The target is a T6SS amidase immunity protein of the Tai4 family, from Vibrionaceae: MEIRRLVGSIGITLCSLSATASPLSTQSDEQLFKNFALASCIATYYKGSDVAKDAITAMQGYREFSELPLESFFEVSYLLEKDDMASYKSKNGSIIELAYCVDFSNSDGVKKLYAKAKSEL

The starting binder is a nanobody, numbered here, like the target, by simple position along the chain: QVQLVESGGGSVQAGGSLRLSCAASGQTSNILVFGWFRQAPGKEREGVAALWVQFGMTYYADSVKGRFTVSLDNAKNTVYLQMNSLKPEDTALYYCAAKGRYTEVERLRDFFQYWGQGTQVTVSA

In silico complex, binder last:
Amino acid sequence: MEIRRLVGSIGITLCSLSATASPLSTQSDEQLFKNFALASCIATYYKGSDVAKDAITAMQGYREFSELPLESFFEVSYLLEKDDMASYKSKNGSIIELAYCVDFSNSDGVKKLYAKAKSEL
Amino acid sequence: QVQLVESGGGSVQAGGSLRLSCAASGQTSNILVFGWFRQAPGKEREGVAALWVQFGMTYYADSVKGRFTVSLDNAKNTVYLQMNSLKPEDTALYYCAAKGRYTEVERLRDFFQYWGQGTQVTVSA
Repeated sequence: MEIRRLVGSIGITLCSLSATASPLSTQSDEQLFKNFALASCIATYYKGSDVAKDAITAMQGYREFSELPLESFFEVSYLLEKDDMASYKSKNGSIIELAYCVDFSNSDGVKKLYAKAKSEL
Repeated sequence: QVQLVESGGGSVQAGGSLRLSCAASGQTSNILVFGWFRQAPGKEREGVAALWVQFGMTYYADSVKGRFTVSLDNAKNTVYLQMNSLKPEDTALYYCAAKGRYTEVERLRDFFQYWGQGTQVTVSA
């Protein structure tokens, strides 16, 4: 038992004070748009759940903090209805809604909508 | 096809309230989004409020947030704009608009495809 100089007092203080996450205010318009697409997909496919209610609240925030035209966010809902998300199945034949929604948010369709929205600023 | 008819415009003193109505008829089950727009003389038409029917989500222009409320009565296919704490700057011709499910738009500024005739709102100092 020779712990005469412990180092923990300095390191602990510095690490713990900087862990506050910033919410939506620092996200780029592209990130806000992709996250909006994810949230809208979750709100659609998990309708009636607590996570869907949370997703709807997130959609409000992602839109509110964005500089993009309002109409571009409504186009995400149109894209969801147009695409056949029911074709995204597991080996057991059930739909993997979460996997689809993650892929949808990164899809070429969403990228094209973002580019269209940005070009009309 | 969808037809939109606005009503409830008029004259009011600053600080007053008005409620605009927009009755939708025709193929109303195909409506995704309702919007309210306004145009003051010599100005471009601007978006005031919108309601996303599927989620009940609402949007407001910064100039009207906290003063205006958009709502929908599904049984009557009627969207409302409640306008409180009115200012002379709110004087404009107010339009109801809608977007249908299956209409692609080439430009986002042409997103709304159905429009009412407009109702005049005049706010005196």

Every structure and outcome below is computed, inferred by comparing the interface scores a structure prediction model assigns, and none is measured.

Which direction does the predicted affinity for the target move with Gln54Tyr/Tyr59Trp, two substitutions in the binder's CDR2, where Gln54 hydrogen-bonds to the target's Ser77 and Tyr59 lies against Arg63 and Leu70? Nowhere; it is expected to stay put, so the working design is unchanged. Tyr54 now rests on Thr44 and Lys47, while Trp59 keeps Leu70 but loses Arg63. The new aromatic contacts may simply offset the lost ones, including the hydrogen bond to Ser77.

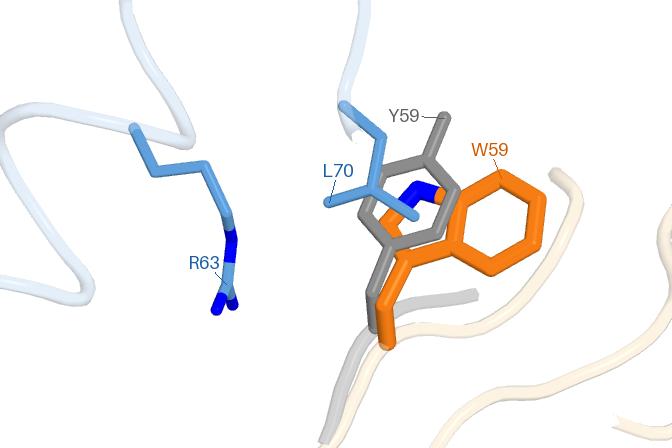
Close-up of Tyr59Trp, with the old side chain in gray, the new one in orange and the target's Arg63 and Leu70 in blue. Throughout, dashed lines are the polar contacts of just the one model drawn; the text counts only contacts that most of the models share.

Could Gln54Tyr alone give the binder a tighter hold on the target, given that Gln54 offers a hydrogen bond to Ser77? No, the predicted hold stays similar, and Gln54 remains. Tyr54 only grazes Thr44 and Lys47. A polar contact is exchanged for a light aromatic one, which plausibly leaves little net change.

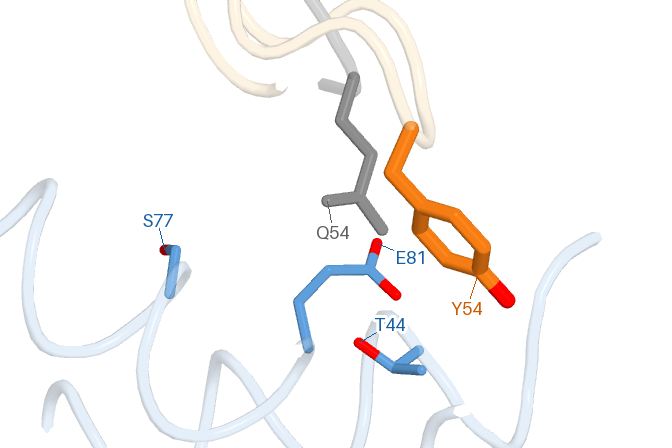
Close-up of Gln54Tyr, with the target's Thr44, Ser77 and Glu81.

How does Trp52Leu/Lys99Arg affect this binder compared with the working design? Trp52, in CDR2, covers Phe36, Met59, Phe74 and Ser77 and hydrogen-bonds to Ser77; Lys99, in CDR3, has no steady target contact. The pair is predicted to outperform the reference, and both substitutions are carried forward. Leu52 touches only Phe74, but Arg99 forms a salt bridge with Glu75. That pairing of opposite charges may help, though this step cannot divide the credit between the two changes.

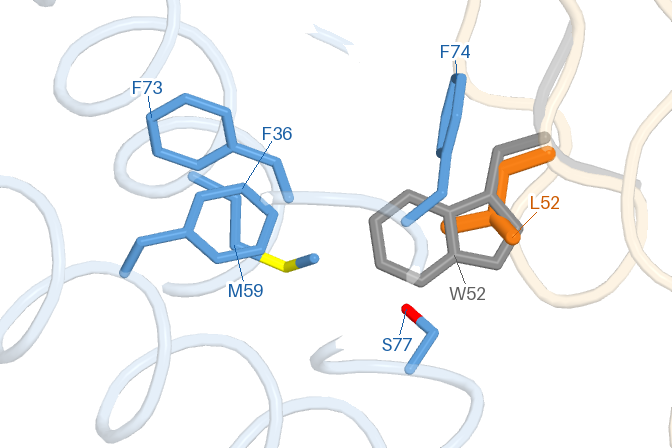
Close-up of Trp52Leu, with the target's Phe36, Met59, Phe73, Phe74 and Ser77.

Is the Arg107Ser/Phe112Tyr variant worth pursuing for binding? Both residues are in CDR3, and both make only glancing contact: Arg107 with Lys116 and Glu120, Phe112 with Glu71. Yes, it is predicted to bind better, and both substitutions join the working design. Ser107 hydrogen-bonds to Glu120, and Tyr112 settles against Glu71. Arg99 loses its salt bridge with Glu75, and Leu108 its contact with Ala117. Small or polar side chains may suit this acidic edge, but the two effects remain unseparated.

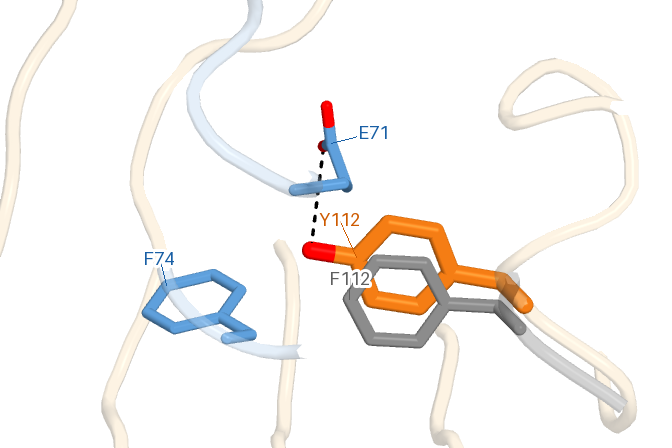
Close-up of Phe112Tyr, with the target's Glu71 and Phe74.

Which direction does the predicted affinity move with Thr58Asn/Leu108Ser? Thr58, in CDR2, only brushes Gln60, whereas Leu108, in CDR3, spreads over Pro69, Glu71, Ser72, Glu75, Lys116 and Glu120 and makes a backbone hydrogen bond to Glu120. Downward, so neither substitution is kept. Asn58 still brushes Gln60, but Ser108 has no steady contact, and the neighboring backbone hydrogen bond from Val105 to Lys116 also disappears. Serine is probably too small and polar to replace leucine's broad contact, although the substitutions are tested only together.

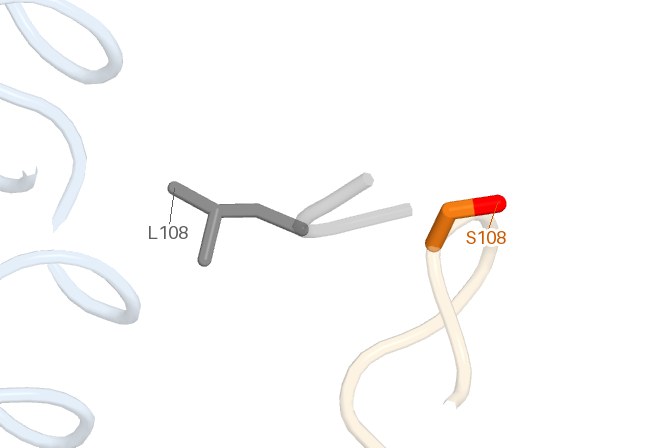
Close-up of Leu108Ser, with the old binder laid onto the new pose and no target residue close enough to be drawn.

Could Tyr102Gly/Thr103Ile give the binder a tighter hold on the target? In CDR3, Tyr102 skims Tyr78, Glu81 and Lys82, and Thr103 skims Tyr78. Yes, a tighter hold is predicted, and both substitutions are carried forward. Gly102 makes a backbone hydrogen bond to Tyr78, and Arg101 now also lies against Tyr78. Ile103 has no steady contact, and Glu104 leaves Tyr78. Removing the bulk of Tyr102 may let the loop sit closer, but the role of Ile103 is unclear.

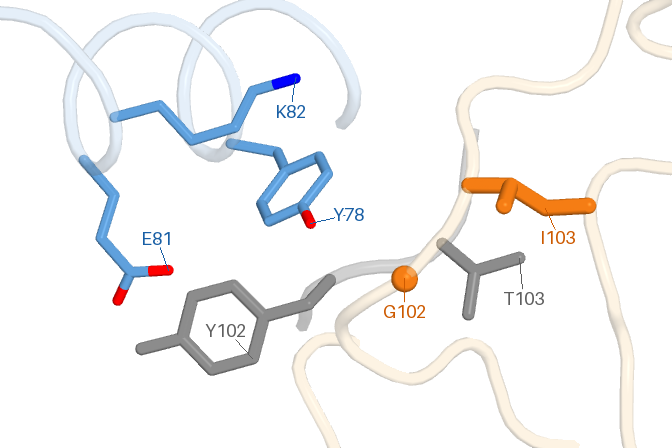
Close-up of Tyr102Gly and Thr103Ile, with the target's Tyr78, Glu81 and Lys82.

How does Arg101His affect this binder compared with the working design, in which this CDR3 arginine touches Tyr78 and Glu81 and forms a salt bridge with Glu81? It is predicted to underperform the reference, so Arg101 stays. His101 keeps contact with Glu81 through packing and a hydrogen bond, but the salt bridge is gone. So are the contact between Leu32 and Tyr78 and the backbone hydrogen bond from Gly102. Histidine is largely uncharged near neutral pH, so it is probably a weaker partner for a glutamate.

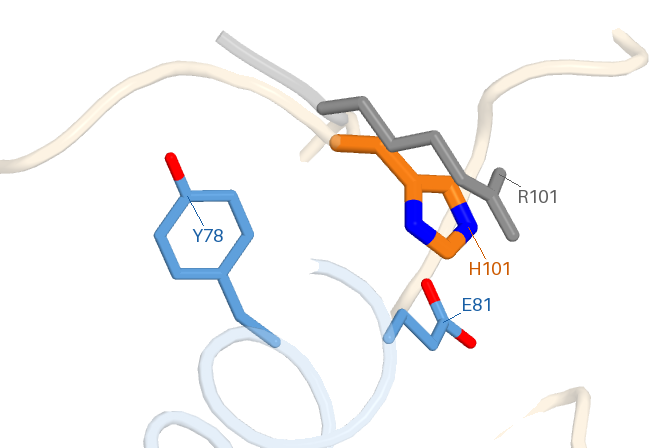
Close-up of Arg101His, with the target's Tyr78 and Glu81.

Is the Gly100Leu variant worth pursuing for binding, when Gly100, in CDR3, has no steady contact with the target? Not for binding; the prediction is essentially unchanged, and Gly100 is retained. Leu100 finds no steady contact either. Nearby, Arg99 regains its salt bridge with Glu75 while Leu108 loses Glu75, a mixed exchange that fits a neutral result without proving its cause.

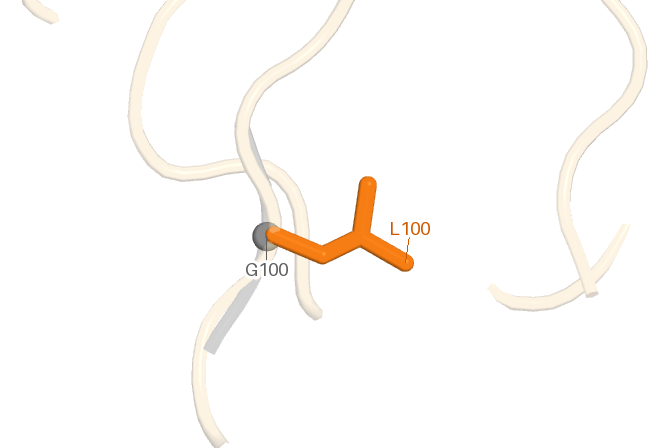
Close-up of Gly100Leu, with no target residue close enough to be drawn.

Which direction does the predicted affinity move with Glu106Tyr/Leu108Asn in CDR3, where Glu106 grazes Lys116 and Glu120 and Leu108 makes its broad contact and backbone hydrogen bond? Nowhere; it is expected to hold steady, and the working design keeps both original residues. Tyr106 grazes the same two residues. Asn108 retains Pro69, Glu120 and the backbone hydrogen bond, and adds another hydrogen bond to Glu120. That polar gain may compensate for the lost packing, but Tyr106 could also contribute.

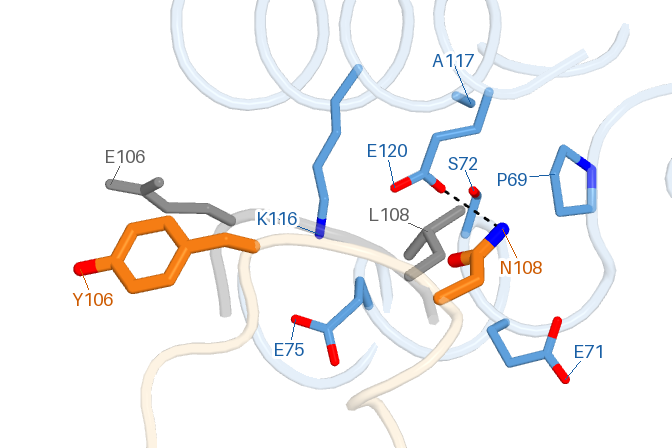
Close-up of Glu106Tyr and Leu108Asn, with the target's Pro69, Glu71, Ser72, Glu75, Lys116, Ala117 and Glu120.

Could Leu52Phe/Phe55Trp give the binder a tighter hold on the target? Both positions are in CDR2: Leu52 rests on Phe74, and Phe55 on Ala43, Ile56 and Met59. No, a much looser hold is predicted, and neither substitution is kept. Phe52 still meets Phe74, and Trp55 keeps Ile56 and Met59 but exchanges Ala43 for Ser40. Gln54 loses a hydrogen bond to Thr44. The larger rings may fit poorly, but these contacts alone do not explain so large a drop.

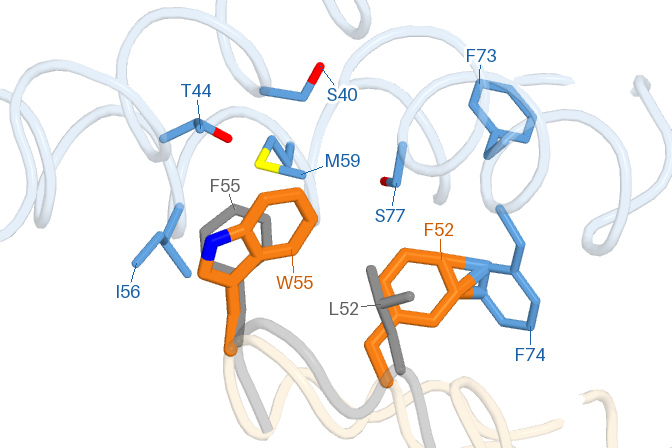
Close-up of Leu52Phe and Phe55Trp, with the target's Ser40, Thr44, Ile56, Met59, Phe73, Phe74 and Ser77.

How does Leu52Trp alone affect this binder compared with the working design, where Leu52 touches only Phe74? It is predicted to underperform the reference, so Leu52 stays. Trp52 reaches Phe36, Met59, Phe74 and Ser77, and Arg99 regains its salt bridge with Glu75. Yet Leu32 and Arg101 both lose Tyr78, and Gln54 loses its hydrogen bond to Thr44. The bulky ring may gain its own contacts at its neighbors' expense; more contact at one position is not necessarily better overall.

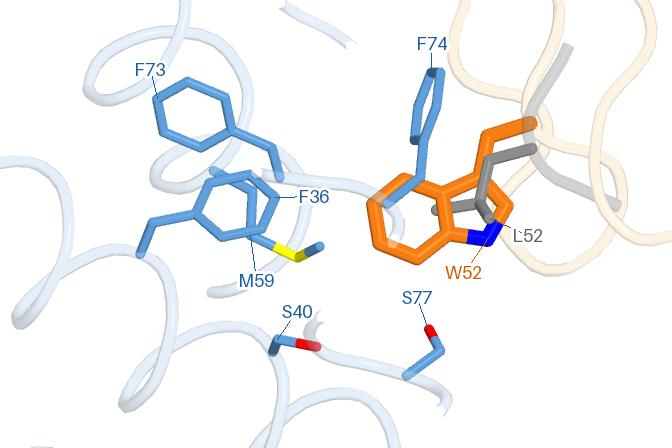
Close-up of Leu52Trp, with the target's Phe36, Ser40, Met59, Phe73, Phe74 and Ser77.

Is the Phe55Asp/Leu108Gly variant worth pursuing for binding? Phe55 lies against Ala43, Ile56 and Met59, while Leu108 makes its wide CDR3 contact and backbone hydrogen bond to Glu120. No, it is predicted to bind far worse, and both original residues remain. The model cannot place this variant reliably, so no new contacts can be read. Two greasy side chains are lost at once, and a charged aspartate is a poor match for the oily surface near Ile56 and Met59; either change could be responsible.

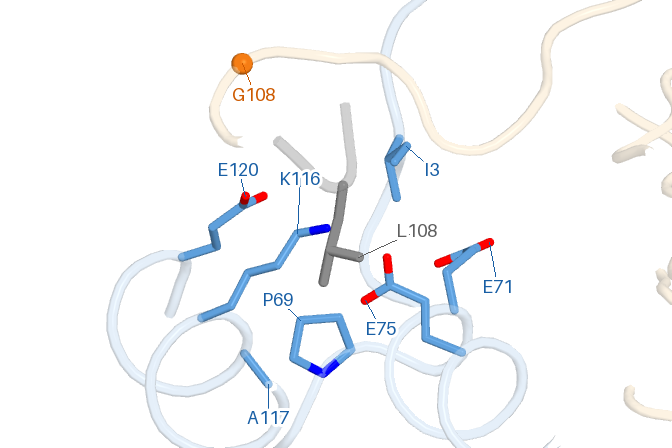
Close-up of Leu108Gly, with the variant laid onto the earlier design's pose and the target's Ile3, Pro69, Glu71, Glu75, Lys116, Ala117 and Glu120.

Which direction does the predicted affinity move with Phe111Tyr, a CDR3 substitution at a residue that rests on Glu71, Phe74 and Glu75? Upward, and Tyr111 enters the working design. It keeps all three contacts and adds a hydrogen bond to Glu75. Arg99 regains its salt bridge with Glu75, and Tyr112 gains a hydrogen bond to Glu71, while Leu108 gives up Glu71 and Glu75. The likely benefit is a polar hydroxyl added to a ring that already fits.

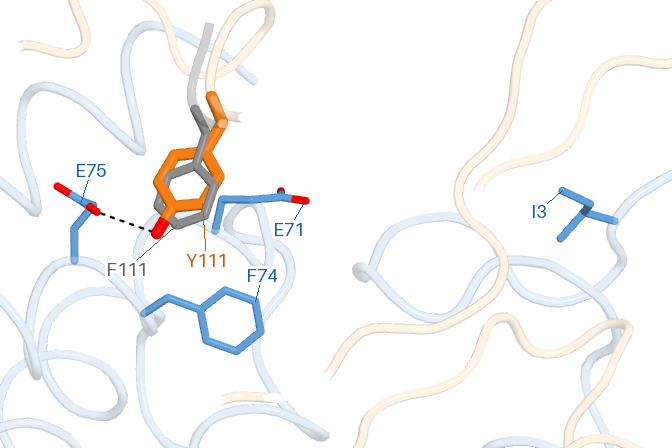
Close-up of Phe111Tyr, with the target's Ile3, Glu71, Phe74 and Glu75.

Could Arg99Thr/Arg101Leu give the binder a tighter hold on the target? Arg99 forms a salt bridge with Glu75 and Arg101 one with Glu81, and both touch Tyr78. No, a much looser hold is predicted, and both arginines stay. Thr99 has no steady contact, Leu101 barely reaches Tyr78 and Glu81, and Tyr111 loses its hydrogen bond to Glu75. Glu104 does gain a salt bridge with Lys82, but removing two positive charges opposite glutamates probably costs more.

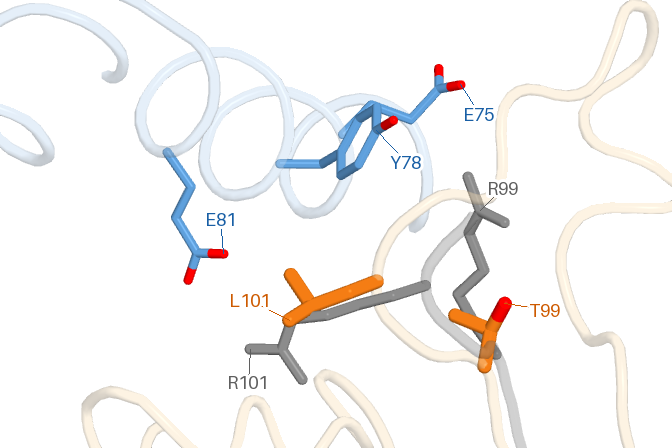
Close-up of Arg99Thr and Arg101Leu, with the target's Glu75, Tyr78 and Glu81.

How does Gly102Leu/Leu108Arg affect this binder compared with the working design? Gly102 makes a backbone hydrogen bond to Tyr78; Leu108 covers Pro69, Ser72 and Glu120 and makes a backbone hydrogen bond to Glu120. The pair is predicted to underperform the reference, and neither substitution is kept. Leu102 preserves its backbone hydrogen bond, but Arg108 touches only Pro69 and Glu71. The hydrogen bonds from Ser107 to Glu120 and from Tyr112 to Glu71 also vanish. A long, charged side chain seems a poor substitute for leucine here, despite the nearby glutamates, though Leu102 may share the blame.

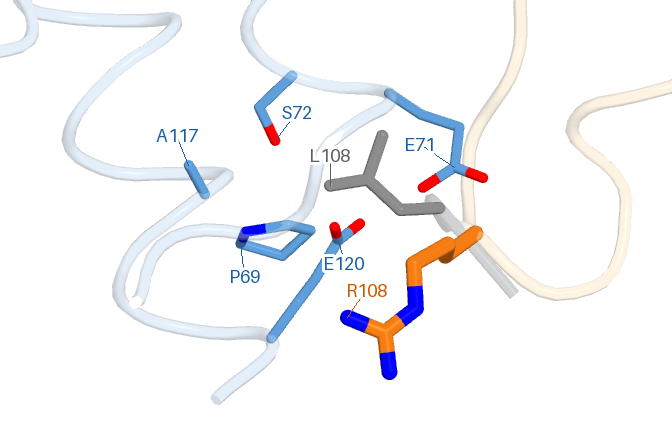
Close-up of Leu108Arg, with the target's Pro69, Glu71, Ser72, Ala117 and Glu120.

Which design stands at the end? It is the one reached with Phe111Tyr, combining Trp52Leu, Lys99Arg, Tyr102Gly, Thr103Ile, Arg107Ser, Phe111Tyr and Phe112Tyr, and it is predicted to bind far better than the starting nanobody: QVQLVESGGGSVQAGGSLRLSCAASGQTSNILVFGWFRQAPGKEREGVAALLVQFGMTYYADSVKGRFTVSLDNAKNTVYLQMNSLKPEDTALYYCAARGRGIEVESLRDYYQYWGQGTQVTVSA

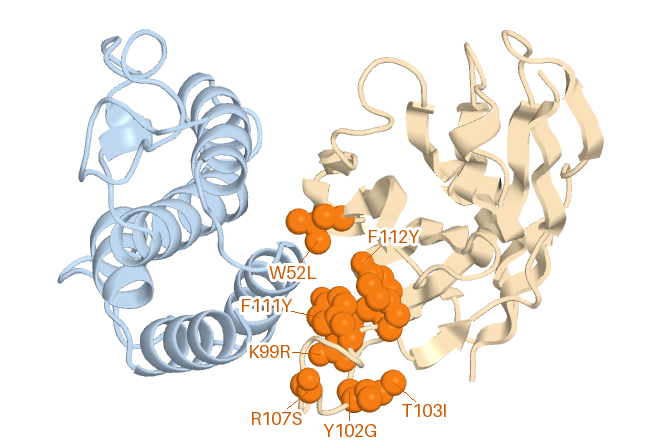
The whole final complex, with the target in pale blue, the binder in pale orange and the side chains that differ from the start as orange spheres.

What, then, does this target want from a binder? The predictions favor a greasy CDR2 that fits without crowding: Leu52 against Phe74, where tryptophan alone does worse, and Phe55 against Ala43, Ile56 and Met59. Tryptophan and aspartate at 55 both accompany steep losses, but always alongside another substitution.

In CDR3, they favor positive charge facing the target's glutamates, with Arg99 near Glu75 and Arg101 near Glu81. Histidine at 101 is worse even by itself. Tyr111 is the clearest gain, pairing aromatic contact with a hydrogen bond to Glu75. Ser107 and Tyr112 also look favorable near Glu120 and Glu71, as do Gly102 and Ile103 near Tyr78, but each pair is tested only jointly.

Leu108 appears best left as a medium-sized greasy residue. Serine, glycine and arginine there all accompany losses, while asparagine breaks even, each time with a partner substitution. Positions 54 and 100 look tolerant, offering no gain from the changes tried. Above all, the predictions warn against stripping out the arginines, putting charge into the greasy CDR2 contact, or adding bulk merely to touch more of the target.